# Side-chain swaps in a minibinder against a cupin-superfamily protein

The binder covers a largely nonpolar surface formed by helices near the target's N-terminus, neighbouring loops and adjacent strands, with charged residues along its rim. The target is a mannose-6-phosphate isomerase-like protein of the cupin superfamily, from Actinomycetota. All structures and binding effects described here are computed estimates that only experiments could confirm.

Target sequence: MSRTAAPLSLSALVELVQDLAADPSTWAPRLERHPDRRWWTRLAGDDTVDVWLITWPGGGSTDLHDHGSSSAAFTVVEGVLEEVRPEPSGGLEAADLREGQVQWVAPGVVHDVRNATSTPAASIHAYSPPLEQMTYYRRAPGGLEPAYTITGDEPEQAW

Starting binder, 86 residues: NKERIAELKTELEKLIRKLIKIIIQKIIAKVEMERVLKYGGGGEDARKEFRKLAQKFLFLHYKFEKTKDEIAEVKEELEEEEEEEQ

Computed backbone of the complex, before any changes:
Amino acid sequence: MSRTAAPLSLSALVELVQDLAADPSTWAPRLERHPDRRWWTRLAGDDTVDVWLITWPGGGSTDLHDHGSSSAAFTVVEGVLEEVRPEPSGGLEAADLREGQVQWVAPGVVHDVRNATSTPAASIHAYSPPLEQMTYYRRAPGGLEPAYTITGDEPEQAW
Amino acid sequence: NKERIAELKTELEKLIRKLIKIIIQKIIAKVEMERVLKYGGGGEDARKEFRKLAQKFLFLHYKFEKTKDEIAEVKEELEEEEEEEQ
Repeated sequence: MSRTAAPLSLSALVELVQDLAADPSTWAPRLERHPDRRWWTRLAGDDTVDVWLITWPGGGSTDLHDHGSSSAAFTVVEGVLEEVRPEPSGGLEAADLREGQVQWVAPGVVHDVRNATSTPAASIHAYSPPLEQMTYYRRAPGGLEPAYTITGDEPEQAW
Repeated sequence: NKERIAELKTELEKLIRKLIKIIIQKIIAKVEMERVLKYGGGGEDARKEFRKLAQKFLFLHYKFEKTKDEIAEVKEELEEEEEEEQ
């Protein structure tokens, strides 16, 4: 019975968010922009994958976190987002994602996503399996250390 | 009226969820077709499985297009109702 199918691969998640982004009828009717906070809504979900639409005011961010055992992919449909990942040397590496660009996140990979601009942004995120927990990290003299873990299926939240 | 607008918004949300589910299933079918081509051995059993998956993909594509048409129709009616309500 296909209801117990294995989680989607990273490449399948990338294709999924690319297909959704390319077809605004899948997300544009649901889009809400909020000037003071990140906003999100689940576009679709099942036992295999959850798909979210997220909007970002200028300056909005997730903080450094992982996705537990879930794989993730996301793509920008409006504006620009910046993804930040830790380097082995203890620093942080930043890269912009613009409309049409996609990023994938393997299980356990730590990153921060933020809107470093003053204009609104929007993105589509897919997680497989659906999120169950996320650990958040803080910077410390020896690198990153776990700060706390949240259980649940909703997208990344800042404190 | 406001009741009809609410009904149309609910229908639109259901159709969009349906569309995304169809997209997910199309991707799954495509991934399985690629696996059969690369690892299926090339014999008659592999060709039969590929044809089954291809037929499933084509049917899903038909449902995808039909659902997009339904979404367009609901969006058009919703726009008309919202203009009448001011």

The binder lays its first helix across the site, and its second helix reaches target Asp23. Each trial is compared with the parent sequence, meaning the best design up to that point.

Trial 1. The swap I16Y replaces an isoleucine in the first helix that rests against target Thr26 and Pro29. The variant is far less likely to bind, by the model. No reliable placement on the target emerges, which suggests that the bulky ring is hard to accommodate with the rest of the binder unchanged.

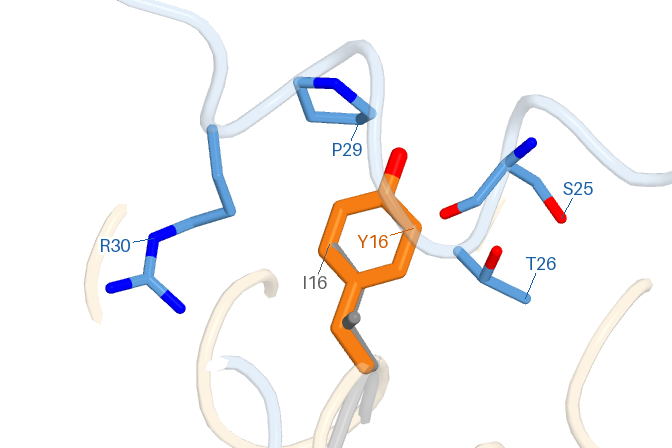
I16Y overlaid on the parent complex near target Thr26 and Pro29, with the old side chain gray, the new one orange and target residues blue. The close-ups each come from a single predicted structure, whose polar contacts are dashed; the text follows the consensus of the predictions, so the two can differ.

Trial 2. I16L and R17M together replace the isoleucine against target Thr26 and Pro29 and an arginine close to the like-charged target Arg30. Computed binding goes down sharply, and the complex becomes uncertain. Methionine should relieve the charge repulsion, but this pair cannot reveal the effect of either swap alone.

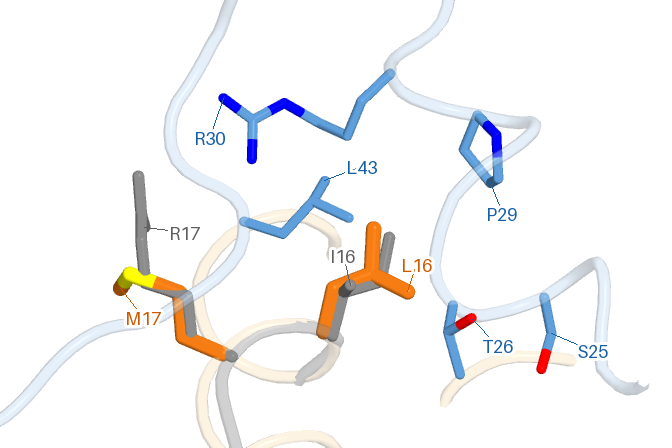
I16L and R17M overlaid on the parent complex near target Thr26, Pro29 and Arg30.

Trial 3. F64V replaces a second-helix phenylalanine that only grazes target Asp23. The swap is predicted to impair binding. Valine makes no consistent contact with the target; the larger ring may fill the edge of the interface or brace the binder's helices.

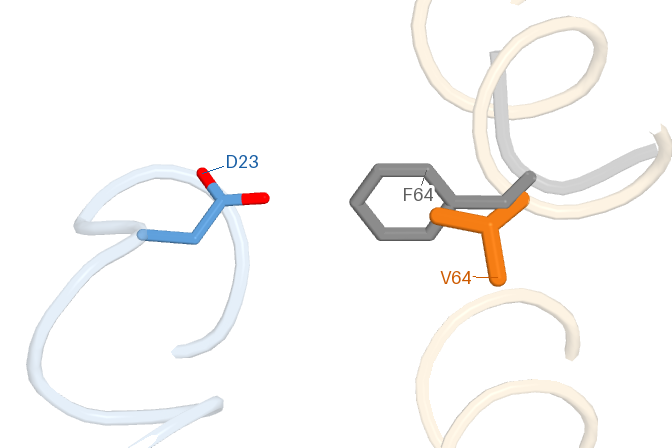
F64V beside target Asp23.

Trial 4. I23A shortens a first-helix isoleucine in light contact with target Leu16, Asp19, Leu20 and Thr26. This variant scores far below the parent sequence in the model and has no dependable binding arrangement. Although its contacts are light, isoleucine probably fills a central space that alanine leaves empty.

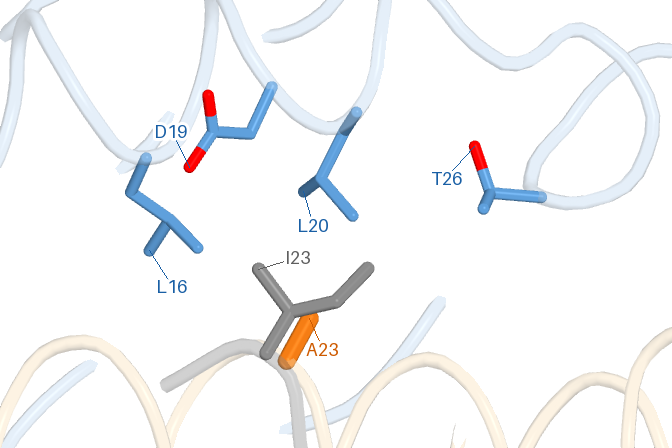
I23A among target Leu16, Asp19, Leu20 and Thr26.

Trial 5. I16L, now alone, exchanges the isoleucine on target Thr26 and Pro29 for its isomer. A large loss of binding is predicted, again without a trustworthy complex. This swap is thus sufficient for a drop like that in trial 2. Because the two residues differ mainly in branching, shape seems to matter here.

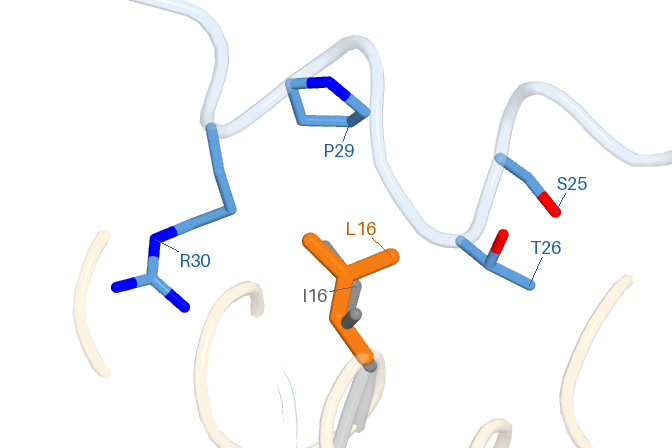
I16L overlaid on the parent complex near target Thr26 and Pro29.

Trial 6. I16F puts a nonpolar ring in place of the same isoleucine against target Thr26 and Pro29. It is predicted to diminish binding greatly. The model cannot place the binder with confidence, so nonpolar bulk apparently does not substitute for isoleucine in this parent sequence.

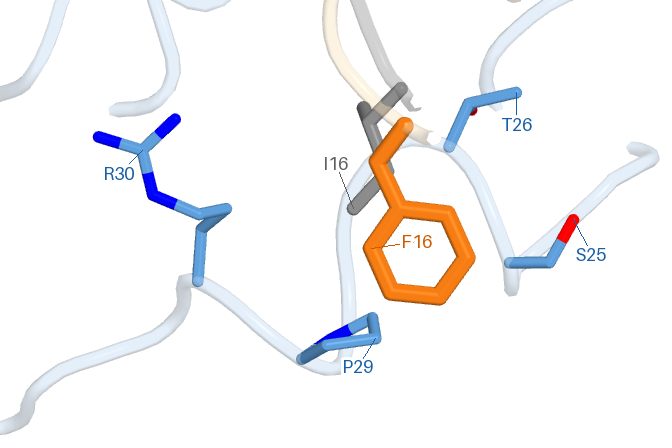
I16F near target Ser25, Thr26, Pro29 and Arg30.

Trial 7. L19Q makes a polar residue of the first-helix leucine lying against target Thr26. Computed binding goes down. The binder sits differently, and glutamine has no lasting target contact. Leucine's fit against the threonine may help hold the helix in position.

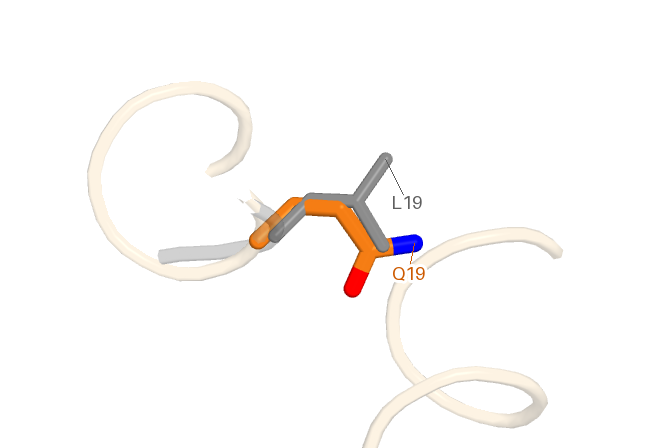
L19Q with the parent binder superimposed on the variant complex, and no target residue near enough to show.

Trial 8. I16Y and K68H replace both the isoleucine on target Thr26 and Pro29 and a second-helix lysine that forms a salt bridge with target Asp23. The pair is predicted to improve binding and is carried forward. Tyr16 lies against target Ser25 and Pro29, and His68 hydrogen-bonds to Asp23. Elsewhere, binder Lys30 settles against target Glu15, while binder Glu13 loses its packing with target Arg30. Since I16Y alone fared poorly, the shorter histidine may allow a seating that suits the tyrosine. K68H is never tested alone, so the gain belongs to the pair.

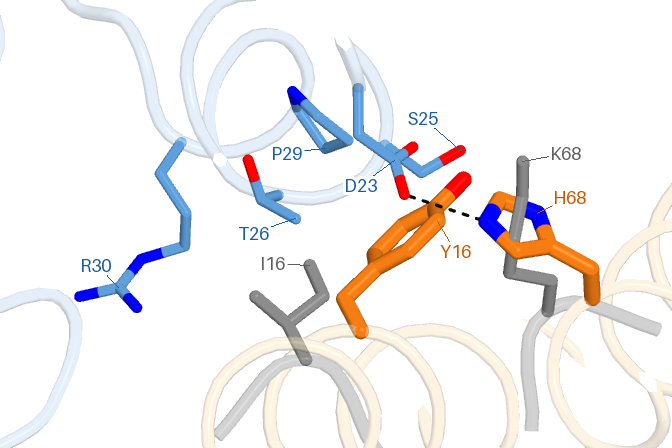
I16Y and K68H with target Asp23, Ser25, Thr26 and Pro29.

Trial 9. I27A trims a first-helix isoleucine that contacts target Glu15 and Leu16. By the model, the result is much less likely to bind. The binder adopts another orientation, in which alanine merely brushes target Arg30. The isoleucine probably anchors this stretch against the target helix.

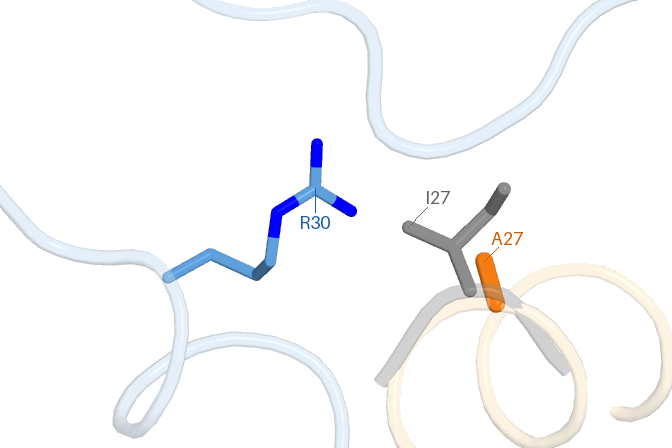
I27A near target Arg30, with the parent binder superimposed on the variant complex.

Trial 10. E49D shortens a second-helix glutamate that has no regular contact with the target. Computed binding is essentially unchanged, and the parent sequence stays. Aspartate also makes no persistent contact, consistent with a neutral swap that keeps the charge outside the interface.

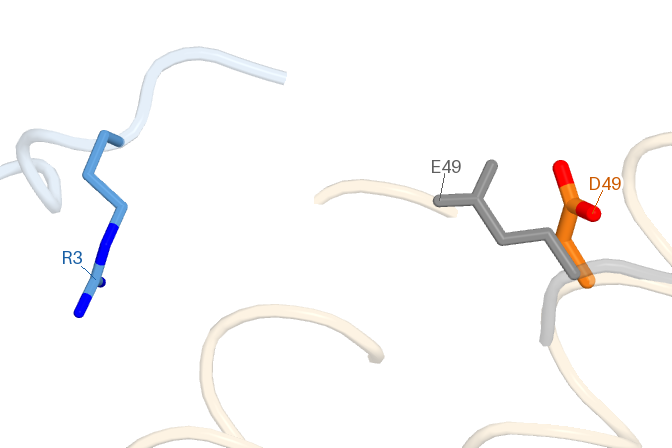
E49D with target Arg3.

Trial 11. L19M replaces the leucine on target Thr26 with a flexible, unbranched side chain. The swap is predicted to impair binding severely. The binder docks differently, leaving methionine in faint contact with target Leu8. Taken with L19Q, this suggests that the position needs leucine's branched shape as well as its nonpolar character.

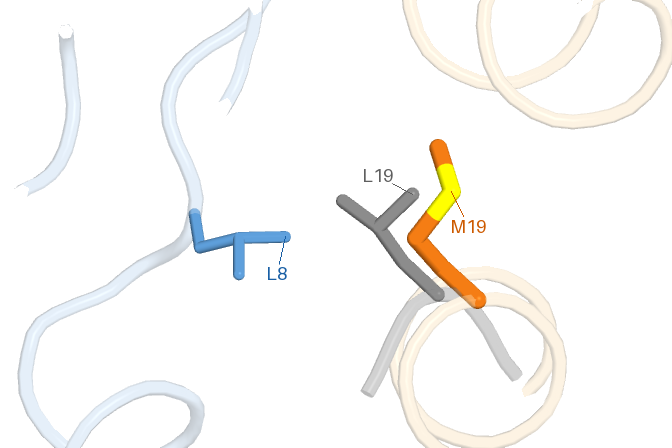
L19M near target Leu8, with the parent binder superimposed on the variant complex.

Trial 12. H68A removes the histidine that hydrogen-bonds to target Asp23. In the model, it scores far below the parent sequence. Alanine makes no stable target contact, and the binder shifts: its Leu19 loses packing with target Thr26, and its Ile27 and Lys30 with target Glu15. The histidine thus appears to steady contacts well beyond its own.

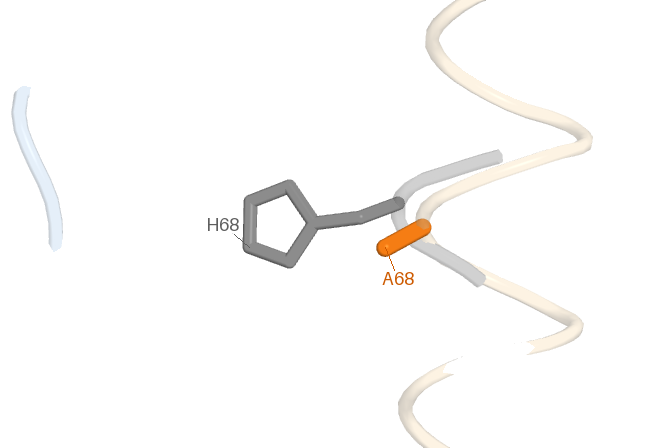
H68A with the parent binder superimposed on the variant complex, and no target residue near enough to show.

Trial 13. I20V takes one carbon from a first-helix isoleucine nestled among target Leu20, Thr26, Leu43 and Ala44. The variant is more likely to bind, by the model, and becomes the parent sequence. Valine touches the same residues, so the contacts do not explain the gain. The smaller side chain may fit with less crowding.

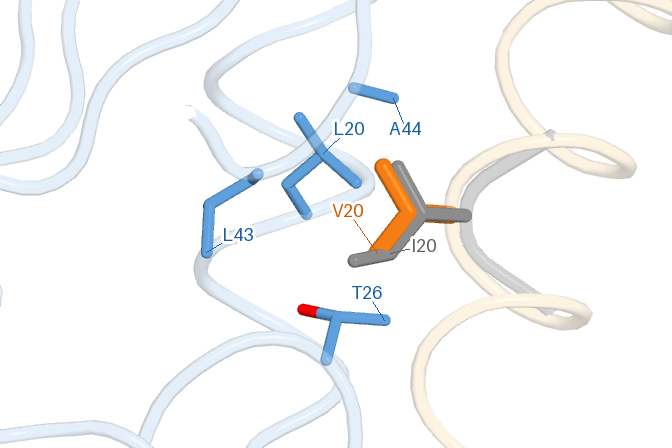
I20V among target Leu20, Thr26, Leu43 and Ala44.

Trial 14. L37V changes a first-helix leucine that does not consistently touch the target. Predicted binding stays about level, and the swap is not retained. Valine is likewise clear of the target, which probably explains the tolerance.

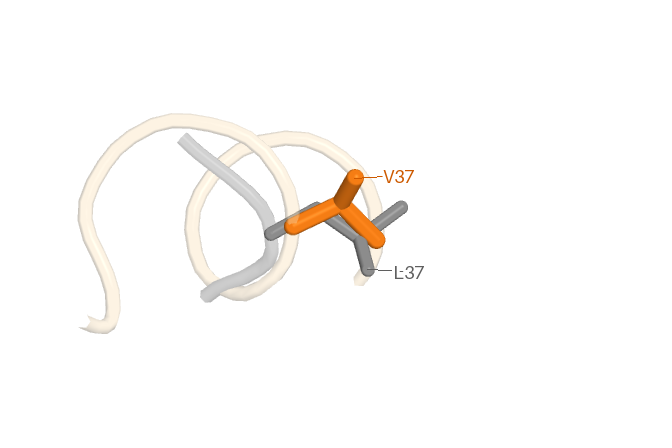
L37V, with no target residue near enough to show.

Trial 15. K30L replaces the first-helix lysine that both lies against target Glu15 and forms a salt bridge with it. This is predicted to diminish binding. The binder takes a different position, with leucine making no sustained target contact. The charge pair, which leucine cannot supply, likely helps align the helix.

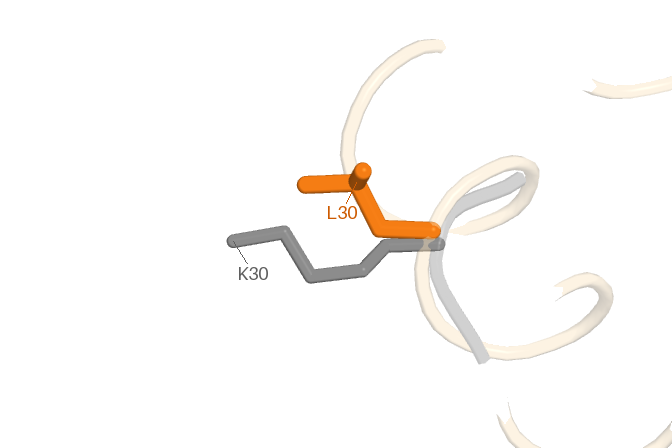
K30L with the parent binder superimposed on the variant complex, and no target residue near enough to show.

Trial 16. V31D introduces an acid in place of a first-helix valine that lightly touches target Leu8 and Ala12. Computed binding goes up, and the swap is kept. Asp31 sits against both residues and hydrogen-bonds to target Ser9, including its backbone. Binder Ile27 gains packing with Leu8 and Ala12, while binder Ile24 loses target Val49. The carboxylate probably suits the exposed polar groups where the target's loop enters a helix.

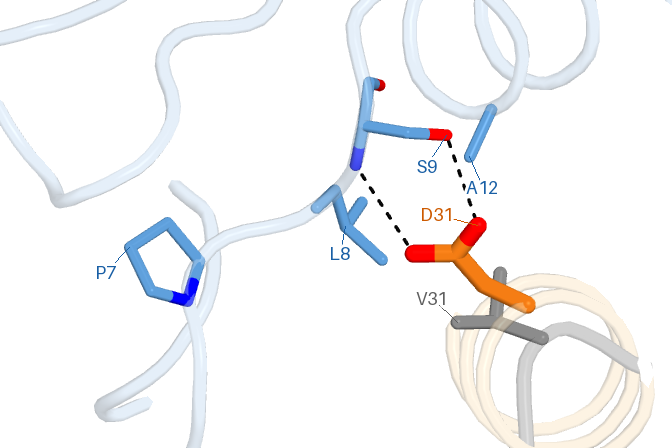
V31D beside target Pro7, Leu8, Ser9 and Ala12.

Trial 17. F50Y adds a hydroxyl to a second-helix phenylalanine with no regular target contact. The variant scores far below the parent sequence in predicted binding. Tyrosine also lacks a lasting contact, so the interface offers no explanation; the hydroxyl might disturb the binder's own packing.

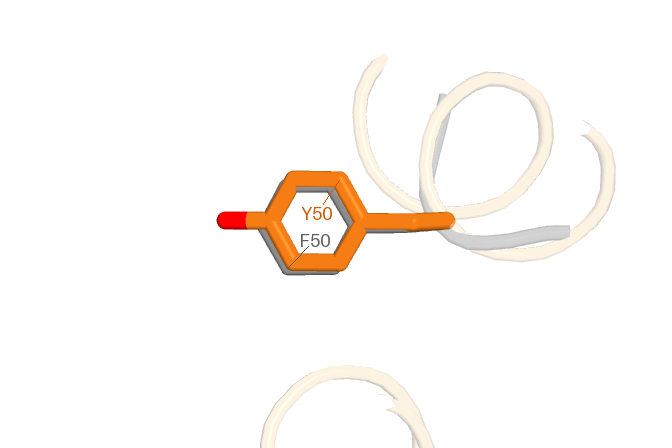
F50Y, with no target residue near enough to show.

The best design overall is that of trial 16, carrying I16Y, I20V, V31D and K68H. Its interface is modelled with confidence, and it is far more likely to bind than the start, by the model.

Final binder: NKERIAELKTELEKLYRKLVKIIIQKIIAKDEMERVLKYGGGGEDARKEFRKLAQKFLFLHYKFEKTHDEIAEVKEELEEEEEEEQ

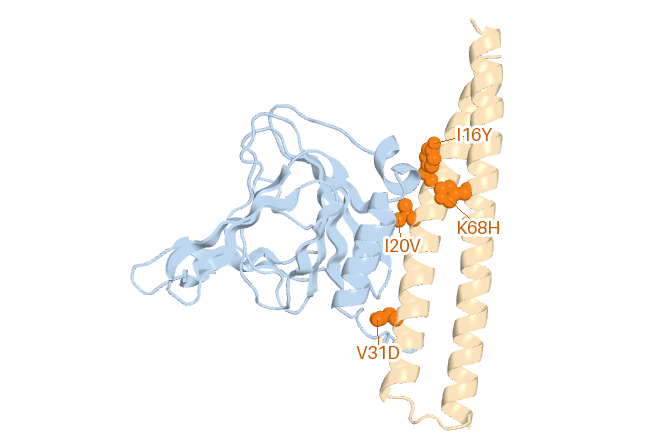
The final complex, with the target pale blue, the binder pale orange and side chains that differ from the start as orange spheres.

For this target, the predictions favor a helix with a closely fitted nonpolar face. They prefer binder Leu19 against target Thr26 and the compact Val20 against target Thr26, Leu43 and Ala44. Binder Ile23 covers target Leu20, and Ile27 spans target Leu8, Ala12, Glu15 and Leu16. Binder Ile24, on target Leu16, Ala44 and Val51, and Ile28, on target Thr48, complete this face but were not varied.

At the rim, the predictions favor matched polar partners: binder Lys30 for target Glu15, Asp31 for target Ser9, and His68 for target Asp23. Binder Tyr16, against target Ser25 and Pro29, is favored only in company with His68. The swaps to avoid, by the model, are alanine at binder positions 23, 27 or 68, glutamine or methionine at 19, leucine at 30, and leucine or an aromatic ring at 16 while Lys68 remains. Binder Phe50 and Phe64 are also best retained, despite having little or no contact with the target.